A tryptophan on one strand was the most distinctive residue of the site studied here on a bacterial divalent cation tolerance protein. Nearby lay a loop containing proline, tyrosine and glutamate, and a pair of helices. The binder was a helical minibinder of 80 residues. All structures were computed, and every gain, loss or tie described here is likewise an estimate, not a measurement.

Target sequence: MQPIMVTTSCANLETAQEIATHLLNRRLVACAQVSGPVTSSYWWQGAITSEAEYLVVMKSVRSLFAQIVEQLTAIHPYEVPEIVATDIVRINDGYRDWLLAELHQG

Starting binder sequence: SIEGMSIIELFILHKRMVRSPGMSLRDARRLAERLERLLRRVRREGSASAERSARKLERLLRELRRRAAEVARERGRRSR

Here is the predicted structure of the unmutated complex.
């Protein structure tokens, strides 16, 4: 099973915390870290806009990513939310064992 | 109750309702009213993130209303 780090972002802290709790309760992620505020800058309607956002950084496995996307697409306040995963190429044994033990086996 | 639900709980309820063949039209109306209030609040903010949220709420409202109309028509056919 390939560990991954999944990132999403949203406009306020309370929503970020609810997203984290929702995915943890379903065993789709083993860990969720909420941070922020961060300044997000991007092109919007022909201009660069900057707004405060909150990041949710989660640890899971590649085989659960489709279910994570399904859940986030359903509950996320944005119509087109950021849902990005990267592979965890190195991980210490104890943390890997814990991570795998907490996740839904599917 | 719908009035006590968080935004995420409302969205979970929305998904269940629109997929249900036995949707309660009364509950659908209550959910639509709650989503409409959220949409008005979000639109007053006027930010880029508020617009991204408004798009979500608009789509959910359209989907809920479409599905409720389908259910109402089906019940009308069965009542004939």
């Amino acid at each position: 099973m390939q560990p991954i780090m999944v990132t999403t972002s949203c406009a306020n802290l309370e929503t970020a915390q609810e997203i984290a709790t929702h995915l943890l309760n379903r065993r789709l992620v083993a860990c969720a870290q909420v941070s922020g505020p961060v300044t997000s800058s991007y092109w919007w309607q022909g201009a660069i806009t900057s707004e405060a956002e909150y990041l949710v950084v989660m640890k899971s496995v590649r085989s659960l990513f489709a279910q994570i996307v399904e859940q986030l697409t359903a509950i996320h306040p944005y119509e087109v939310p950021e849902i990005v995963a990267t592979d965890i190429v190195r991980i210490n044994d104890g943390y890997r064992d814990w991570l795998l033990a907490e996740l839904h086996q599917g | 109750s719908i009035e006590g639900m968080s935004i995420i709980e409302l969205f979970i309820l929305h998904k269940r309702m629109v997929r249900s063949p036995g949707m309660s039209l009364r509950d659908a109306r209550r959910l639509a009213e709650r989503l409409e209030r959220l949409l008005r609040r979000v639109r007053r903010e006027g930010s880029a993130s508020a617009e991204r949220s408004a798009r979500k709420l608009e789509r959910l409202l359209r989907e809920l209303r479409r599905r409720a109309a389908e259910v109402a028509r089906e019940r009308g056919r069965r009542s004939r």

In the starting model, I8, F11 and I12 on the binder's first helix gathered around target I75, while binder K15 formed a salt bridge with target E70. The binder's third helix ran from the tryptophan, target W44, along the target loop from H76 to V80. A script chose the changes, always made in the binder, and each mutant was built on and compared with the best design so far.

With E9D, the binder was predicted to grip the target about the same. Neither glutamate nor the shorter aspartate made steady target contact from this first-helix position, and the charge was preserved. Binder A48 picked up packing against target Y42, but the starting design stayed in place.

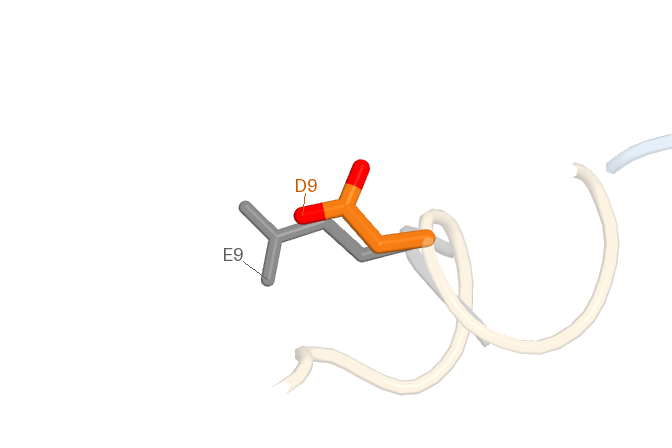
E9D, with no target residue near enough to draw; in close-ups the old side chain is gray, the new one orange and the target's residues blue. Here and below, any dashes link polar atoms that lie close in one sampled model; the text goes by what most predictions agree on, which may be fewer bonds.

Predicted affinity after A48P stood above that of the best design so far. At the start of the third helix, alanine had packed on target W44 and T49 and made a backbone hydrogen bond to target E51. Proline lost that bond but packed on target Y42, W44, T49 and E51, and neighbouring binder S47 gained a hydrogen bond to the same glutamate. Proline fits well at the start of a helix, and its ring probably offered the aromatic side chains more nonpolar surface. Although binder R52 and R55 lost contact with W44, and binder K56 with target Y78, A48P was carried forward.

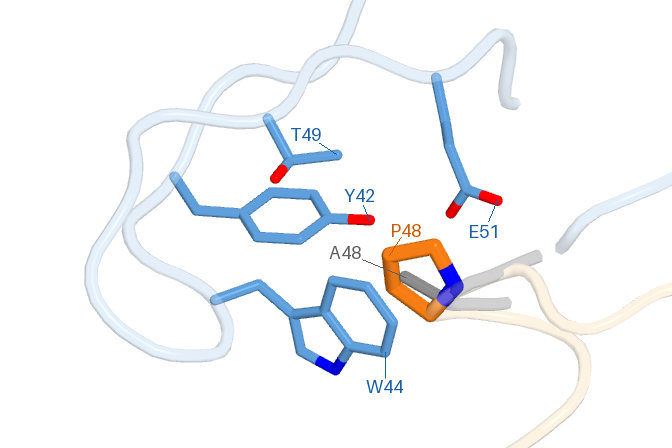
A48P beside target Y42, W44, T49 and E51.

The F11Y+S47E changes badly hurt predicted binding, leaving no reliable model of the complex. Binder F11 had rested on target I75 and H76, and binder S47, in the loop before the third helix, had hydrogen-bonded to target E51. An added hydroxyl may have been hard to accommodate at position 11, or the new glutamate may have been repelled by the target's. The two effects could not be separated, and the mutant was dropped.

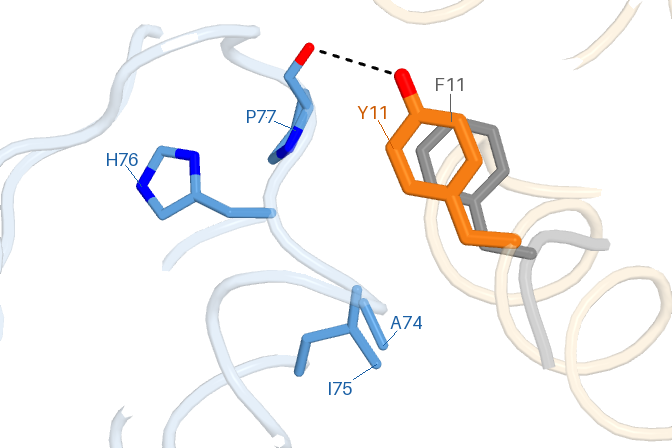
F11Y beside target A74, I75, H76 and P77.

Mutant F11L+R52K+R55K came out level in predicted affinity. Leucine kept the packing on target I75 but not H76. On the third helix, binder K52 lost arginine's salt bridge to target E53, yet still packed on target Y78 and made the backbone hydrogen bond with target E79. Binder K55 packed on E79 as arginine had. Elsewhere, binder I7 reached target P77, while S47 lost its hydrogen bond. These substitutions preserved nonpolar character or positive charge, which may explain why they were tolerated together, but they were not kept.

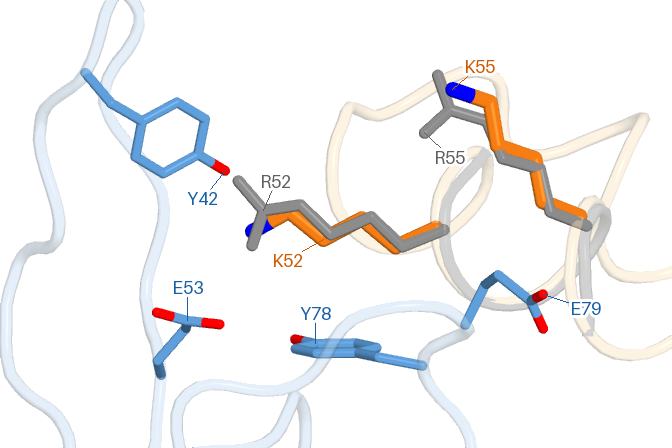
R52K and R55K with target Y42, E53, Y78 and E79.

The verdict on I8V+S53T was a predicted improvement. In the first helix, valine gave up isoleucine's contact with target I19 but stayed on target E18 and I75. In the third, binder S53 had only grazed target P77 and Y78, whereas threonine packed on P77 and hydrogen-bonded to its backbone. Binder I7 and F11 also settled against P77. Closer packing around this proline plausibly outweighed both the approach of binder E9 to the like-charged target E18 and the loss of binder K56's hydrogen bond to target A74. Neither change could be credited alone, and both were carried forward.

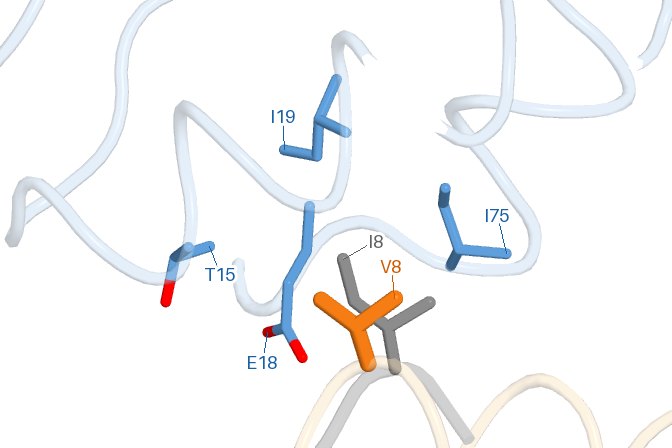
I8V among target T15, E18, I19 and I75.

With K15Y+L61I, the binder was expected to grip the target far worse, and it could not be placed with confidence. Binder K15 had been packing on target A74, while L61 in the third helix had no steady target contact. Those earlier contacts did not explain so large a drop, and the pair was set aside.

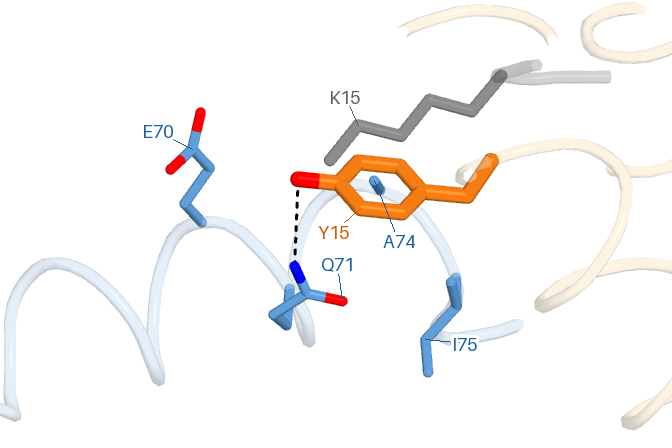
K15Y near target E70, Q71, A74 and I75.

Computed affinity after R52K+K56I fell far below that of the best design so far, with no dependable binding pose. Binder R52 had contacted target Y42, E51, E53, Y78 and E79. Binder K56 had lain along target P77, Y78 and E79 and hydrogen-bonded to the backbone of target T73 and H76, which an isoleucine side chain cannot do. Since R52K had been tolerated in an earlier combination, K56I was the likelier cause. Neither was kept.

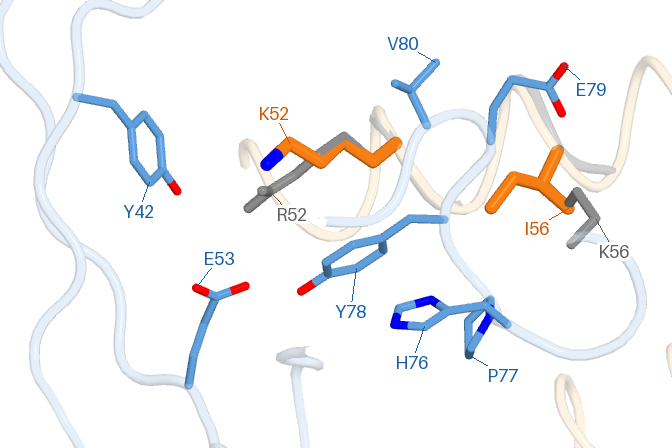
K56I and R52K laid onto the earlier design's pose, with target Y42, E53 and H76 through V80.

The F11W+S49K+K56Y changes were very damaging to predicted binding, and the modelled placement became uncertain. Binder F11 had packed on target I75, H76 and P77. Binder S49, early in the third helix, had hydrogen-bonded to target E51 and packed on target Y78. Larger side chains might have crowded either spot, and tyrosine at 56 removed the amine that had met the target backbone. Any of the three could have contributed, and all were discarded.

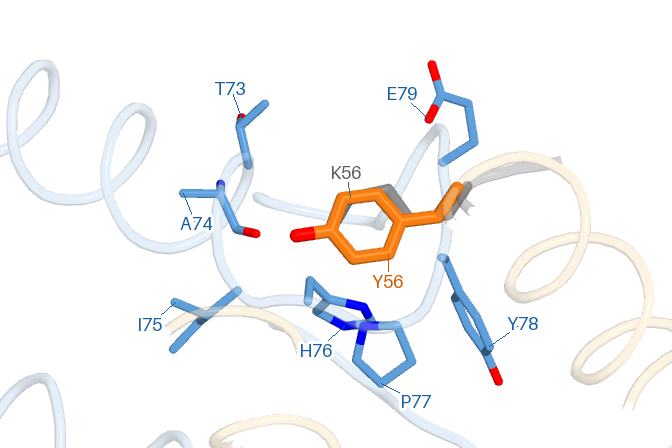
K56Y laid onto the earlier design's pose, with target T73 through E79.

Mutant D27L+G76P gave parity in predicted affinity. These positions, in the second helix and late in the third, had no steady target contact before or after. Binder E51 gained packing on target W44, and binder R52 lost its links to target Y42 and E51, with no clear net effect. The best design so far was unchanged.

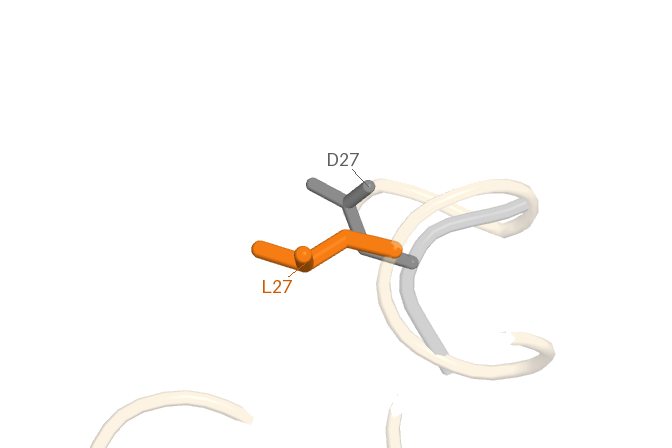
D27L, with no target residue close enough to be drawn.

For I12T+K15Y+R16E, the calculation indicated an improvement. All three lay in the first helix. Binder I12 had packed on target H22 and I75, and threonine only brushed those residues and target R26. Tyrosine at 15 kept lysine's packing on target A74 and added a hydrogen bond to target E70. Binder E16 came lightly against R26, where arginine had made no steady contact, and binder K56 regained its bond to the A74 backbone, although R52 lost its links to target Y42 and E51.

The tyrosine's ring and hydroxyl may have suited this partly nonpolar, partly acidic patch, and an acid near R26 may have helped. K15Y had also been in a mutant that fared very poorly, however, so any benefit from it appeared to depend on context. The three changes were carried forward together.

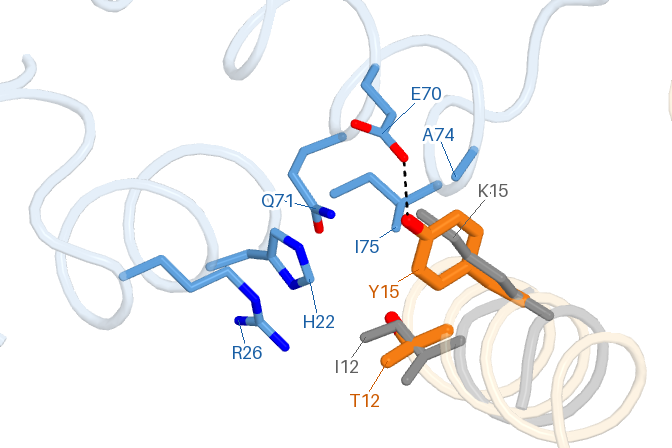
K15Y and I12T with target H22, R26, E70, Q71, A74 and I75.

With R44A+E51A+S79A, the modelled grip was about the same. Binder R44 in the second helix and S79 at the end of the third made no steady target contact, nor did their replacements. Binder E51 had only skimmed target W44 and Q45, and alanine still skimmed W44. Trimming these side chains apparently removed little that mattered, and the mutant was not adopted.

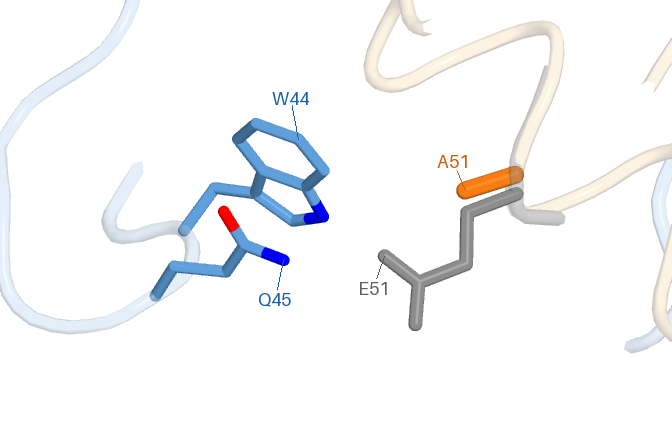
Binder change E51A near target W44 and Q45.

Affinity after I7A+V8I was predicted to lie below that of the best design so far. Binder I7 had packed on target P77, and alanine made no steady contact. The restored isoleucine at 8 kept valine's contacts with target E18 and I75 and reached P77 itself, but this evidently did not compensate. The loss could have come from shortening residue 7, enlarging residue 8, or both, so I7 and V8 stayed.

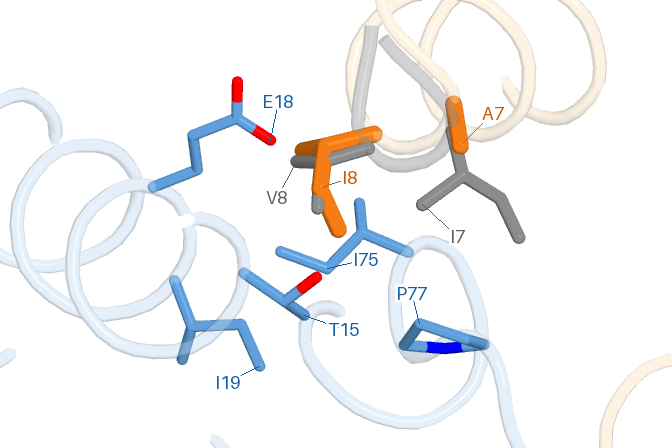
V8I and I7A with target T15, E18, I19, I75 and P77.

The Y15N+P48W+R59A changes sharply weakened predicted binding. Asparagine traded tyrosine's bond to target E70 and packing on target A74 for a hydrogen bond to the A74 backbone. Tryptophan at 48 kept proline's partners, added target Y78 and made a backbone hydrogen bond to target E51. Alanine at 59, in the third helix, lost arginine's packing and salt bridge with target E79. Binder F11 also came off target P77, and binder K56 lost its bond to A74. These losses probably outweighed the larger ring's extra reach, though no single change could be blamed. The mutant was dropped.

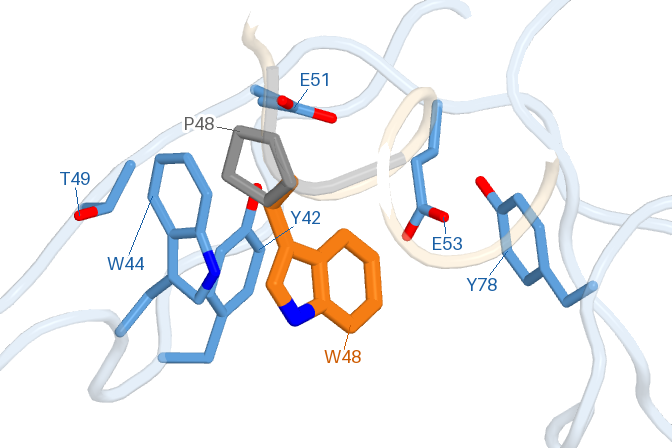
P48W among target Y42, W44, T49, E51, E53 and Y78.

Mutant G4S showed neither gain nor loss in predicted affinity. In the loop before the first helix, neither glycine nor serine engaged the target steadily, and glycine was retained.

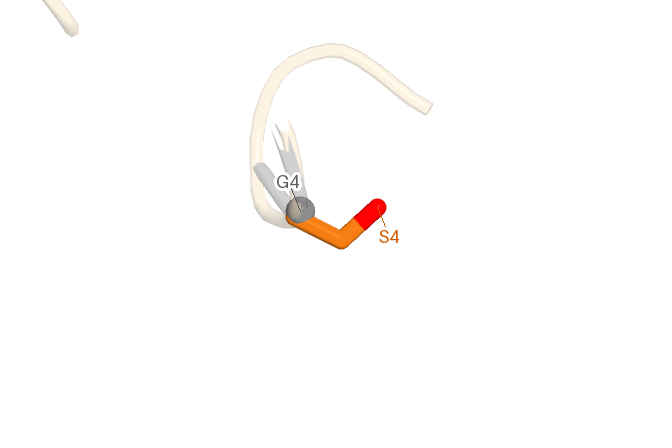
G4S, with no target residue within drawing range.

L61I amounted to a neutral change in the prediction. Neither isomer made steady target contact, and leucine stayed. Thus L61I was tolerated here and K15Y had appeared in an improved design, leaving the failure of their earlier pairing unexplained.

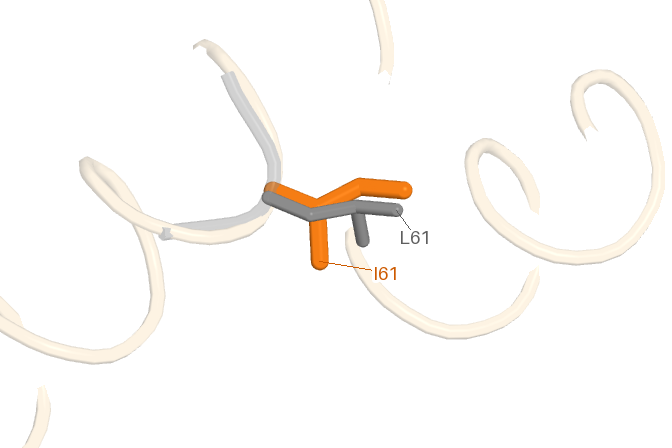
L61I, with no target residue near enough to show.

With E74G, the binder was expected to hold the target about as well as before. Glycine tends to loosen helices, but this position late in the third helix had no steady target contact in either form. Binder S47 lost its hydrogen bond to target E51, suggesting that this bond was dispensable. The change was not kept.

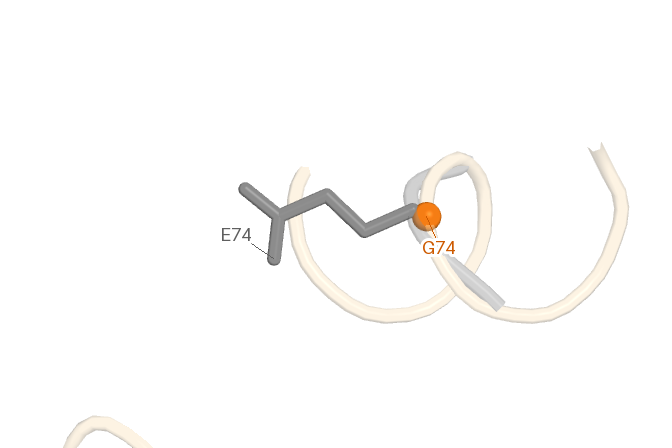
Binder change E74G, with no target residue close enough to draw.

Predicted affinity after D27L, now on its own, stood level with that of the best design so far. Exchanging a charge for a nonpolar side chain created no steady target contact from the second helix, and aspartate remained.

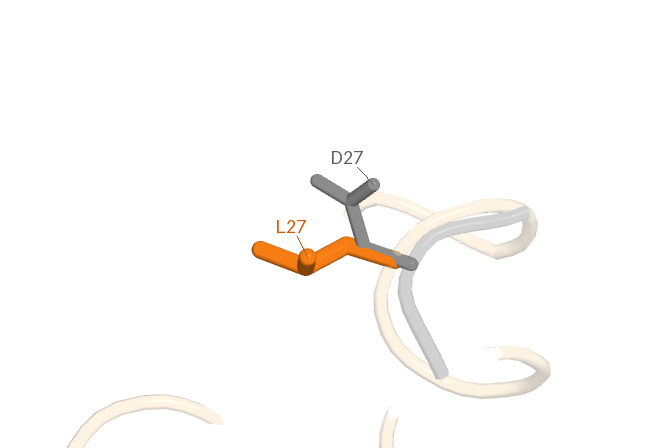
D27L, with no target residue near enough to appear.

The K56M change greatly hurt predicted binding, and no trustworthy pose emerged. Binder K56 had packed along target P77, Y78 and E79 while hydrogen-bonding to the backbone of target T73, A74 and H76. Methionine is similarly long and flexible but lacks the charged amine. Backbone carbonyls at the end of a helix, as here, are good partners for a positive group, so losing that group probably explained the drop. This also fitted the mutants carrying isoleucine or tyrosine at 56. Lysine was retained.

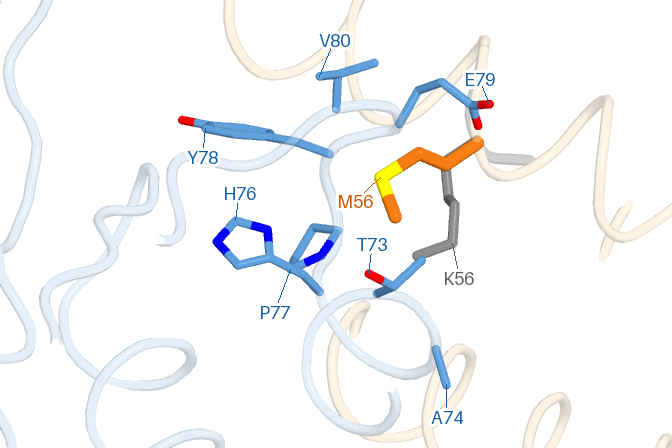
K56M laid onto the earlier design's pose, with target T73, A74 and H76 through V80.

The best design overall was the one reached with I12T+K15Y+R16E, which also carried A48P and I8V+S53T. It was predicted to bind far better than the starting design, and its interface was modelled with confidence.

Final binder sequence: SIEGMSIVELFTLHYEMVRSPGMSLRDARRLAERLERLLRRVRREGSPSAERTARKLERLLRELRRRAAEVARERGRRSR

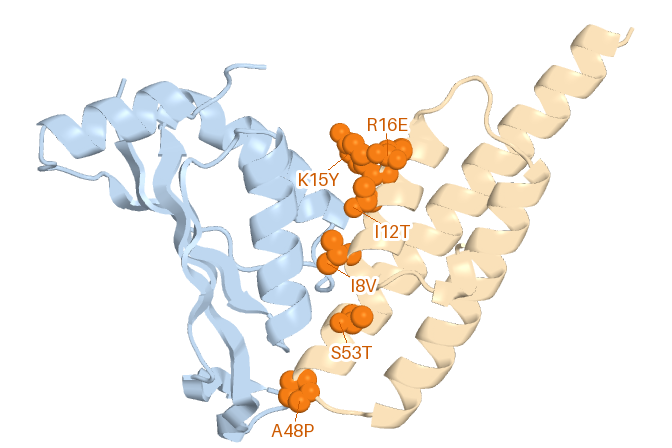
The whole final complex, with the target pale blue, the binder pale orange and the side chains that differ from the start as orange spheres.

The predictions most clearly favored lysine at binder position 56, lying along the target loop with its amine toward the backbone of target T73, A74 and H76. They also favored proline over alanine at 48, against target Y42 and W44. Around these, the preferred design had a small hydrogen-bonding serine at 49 for target E51, threonine at 53 for the backbone of target P77, and arginine at 59 for target E79. Positions 52 and 55 held long basic side chains along the same loop, with either arginine or lysine tolerated.

On the first helix, the predictions favored nonpolar I7, V8 and F11 around target I75 and P77, with leucine apparently acceptable at 11. Tyrosine at 15, facing target E70 and A74, was favored in company with T12 and E16. Most of these preferences came from combined changes and were less certain than those at 48 and 56.

The models argued most strongly against replacing the lysine at 56 with an uncharged residue. More tentatively, they disfavored larger aromatics at 11, an acid at 47, a long side chain at 49, and shortening residue 7 or 59. Changes confined to positions away from the interface offered no predicted gain.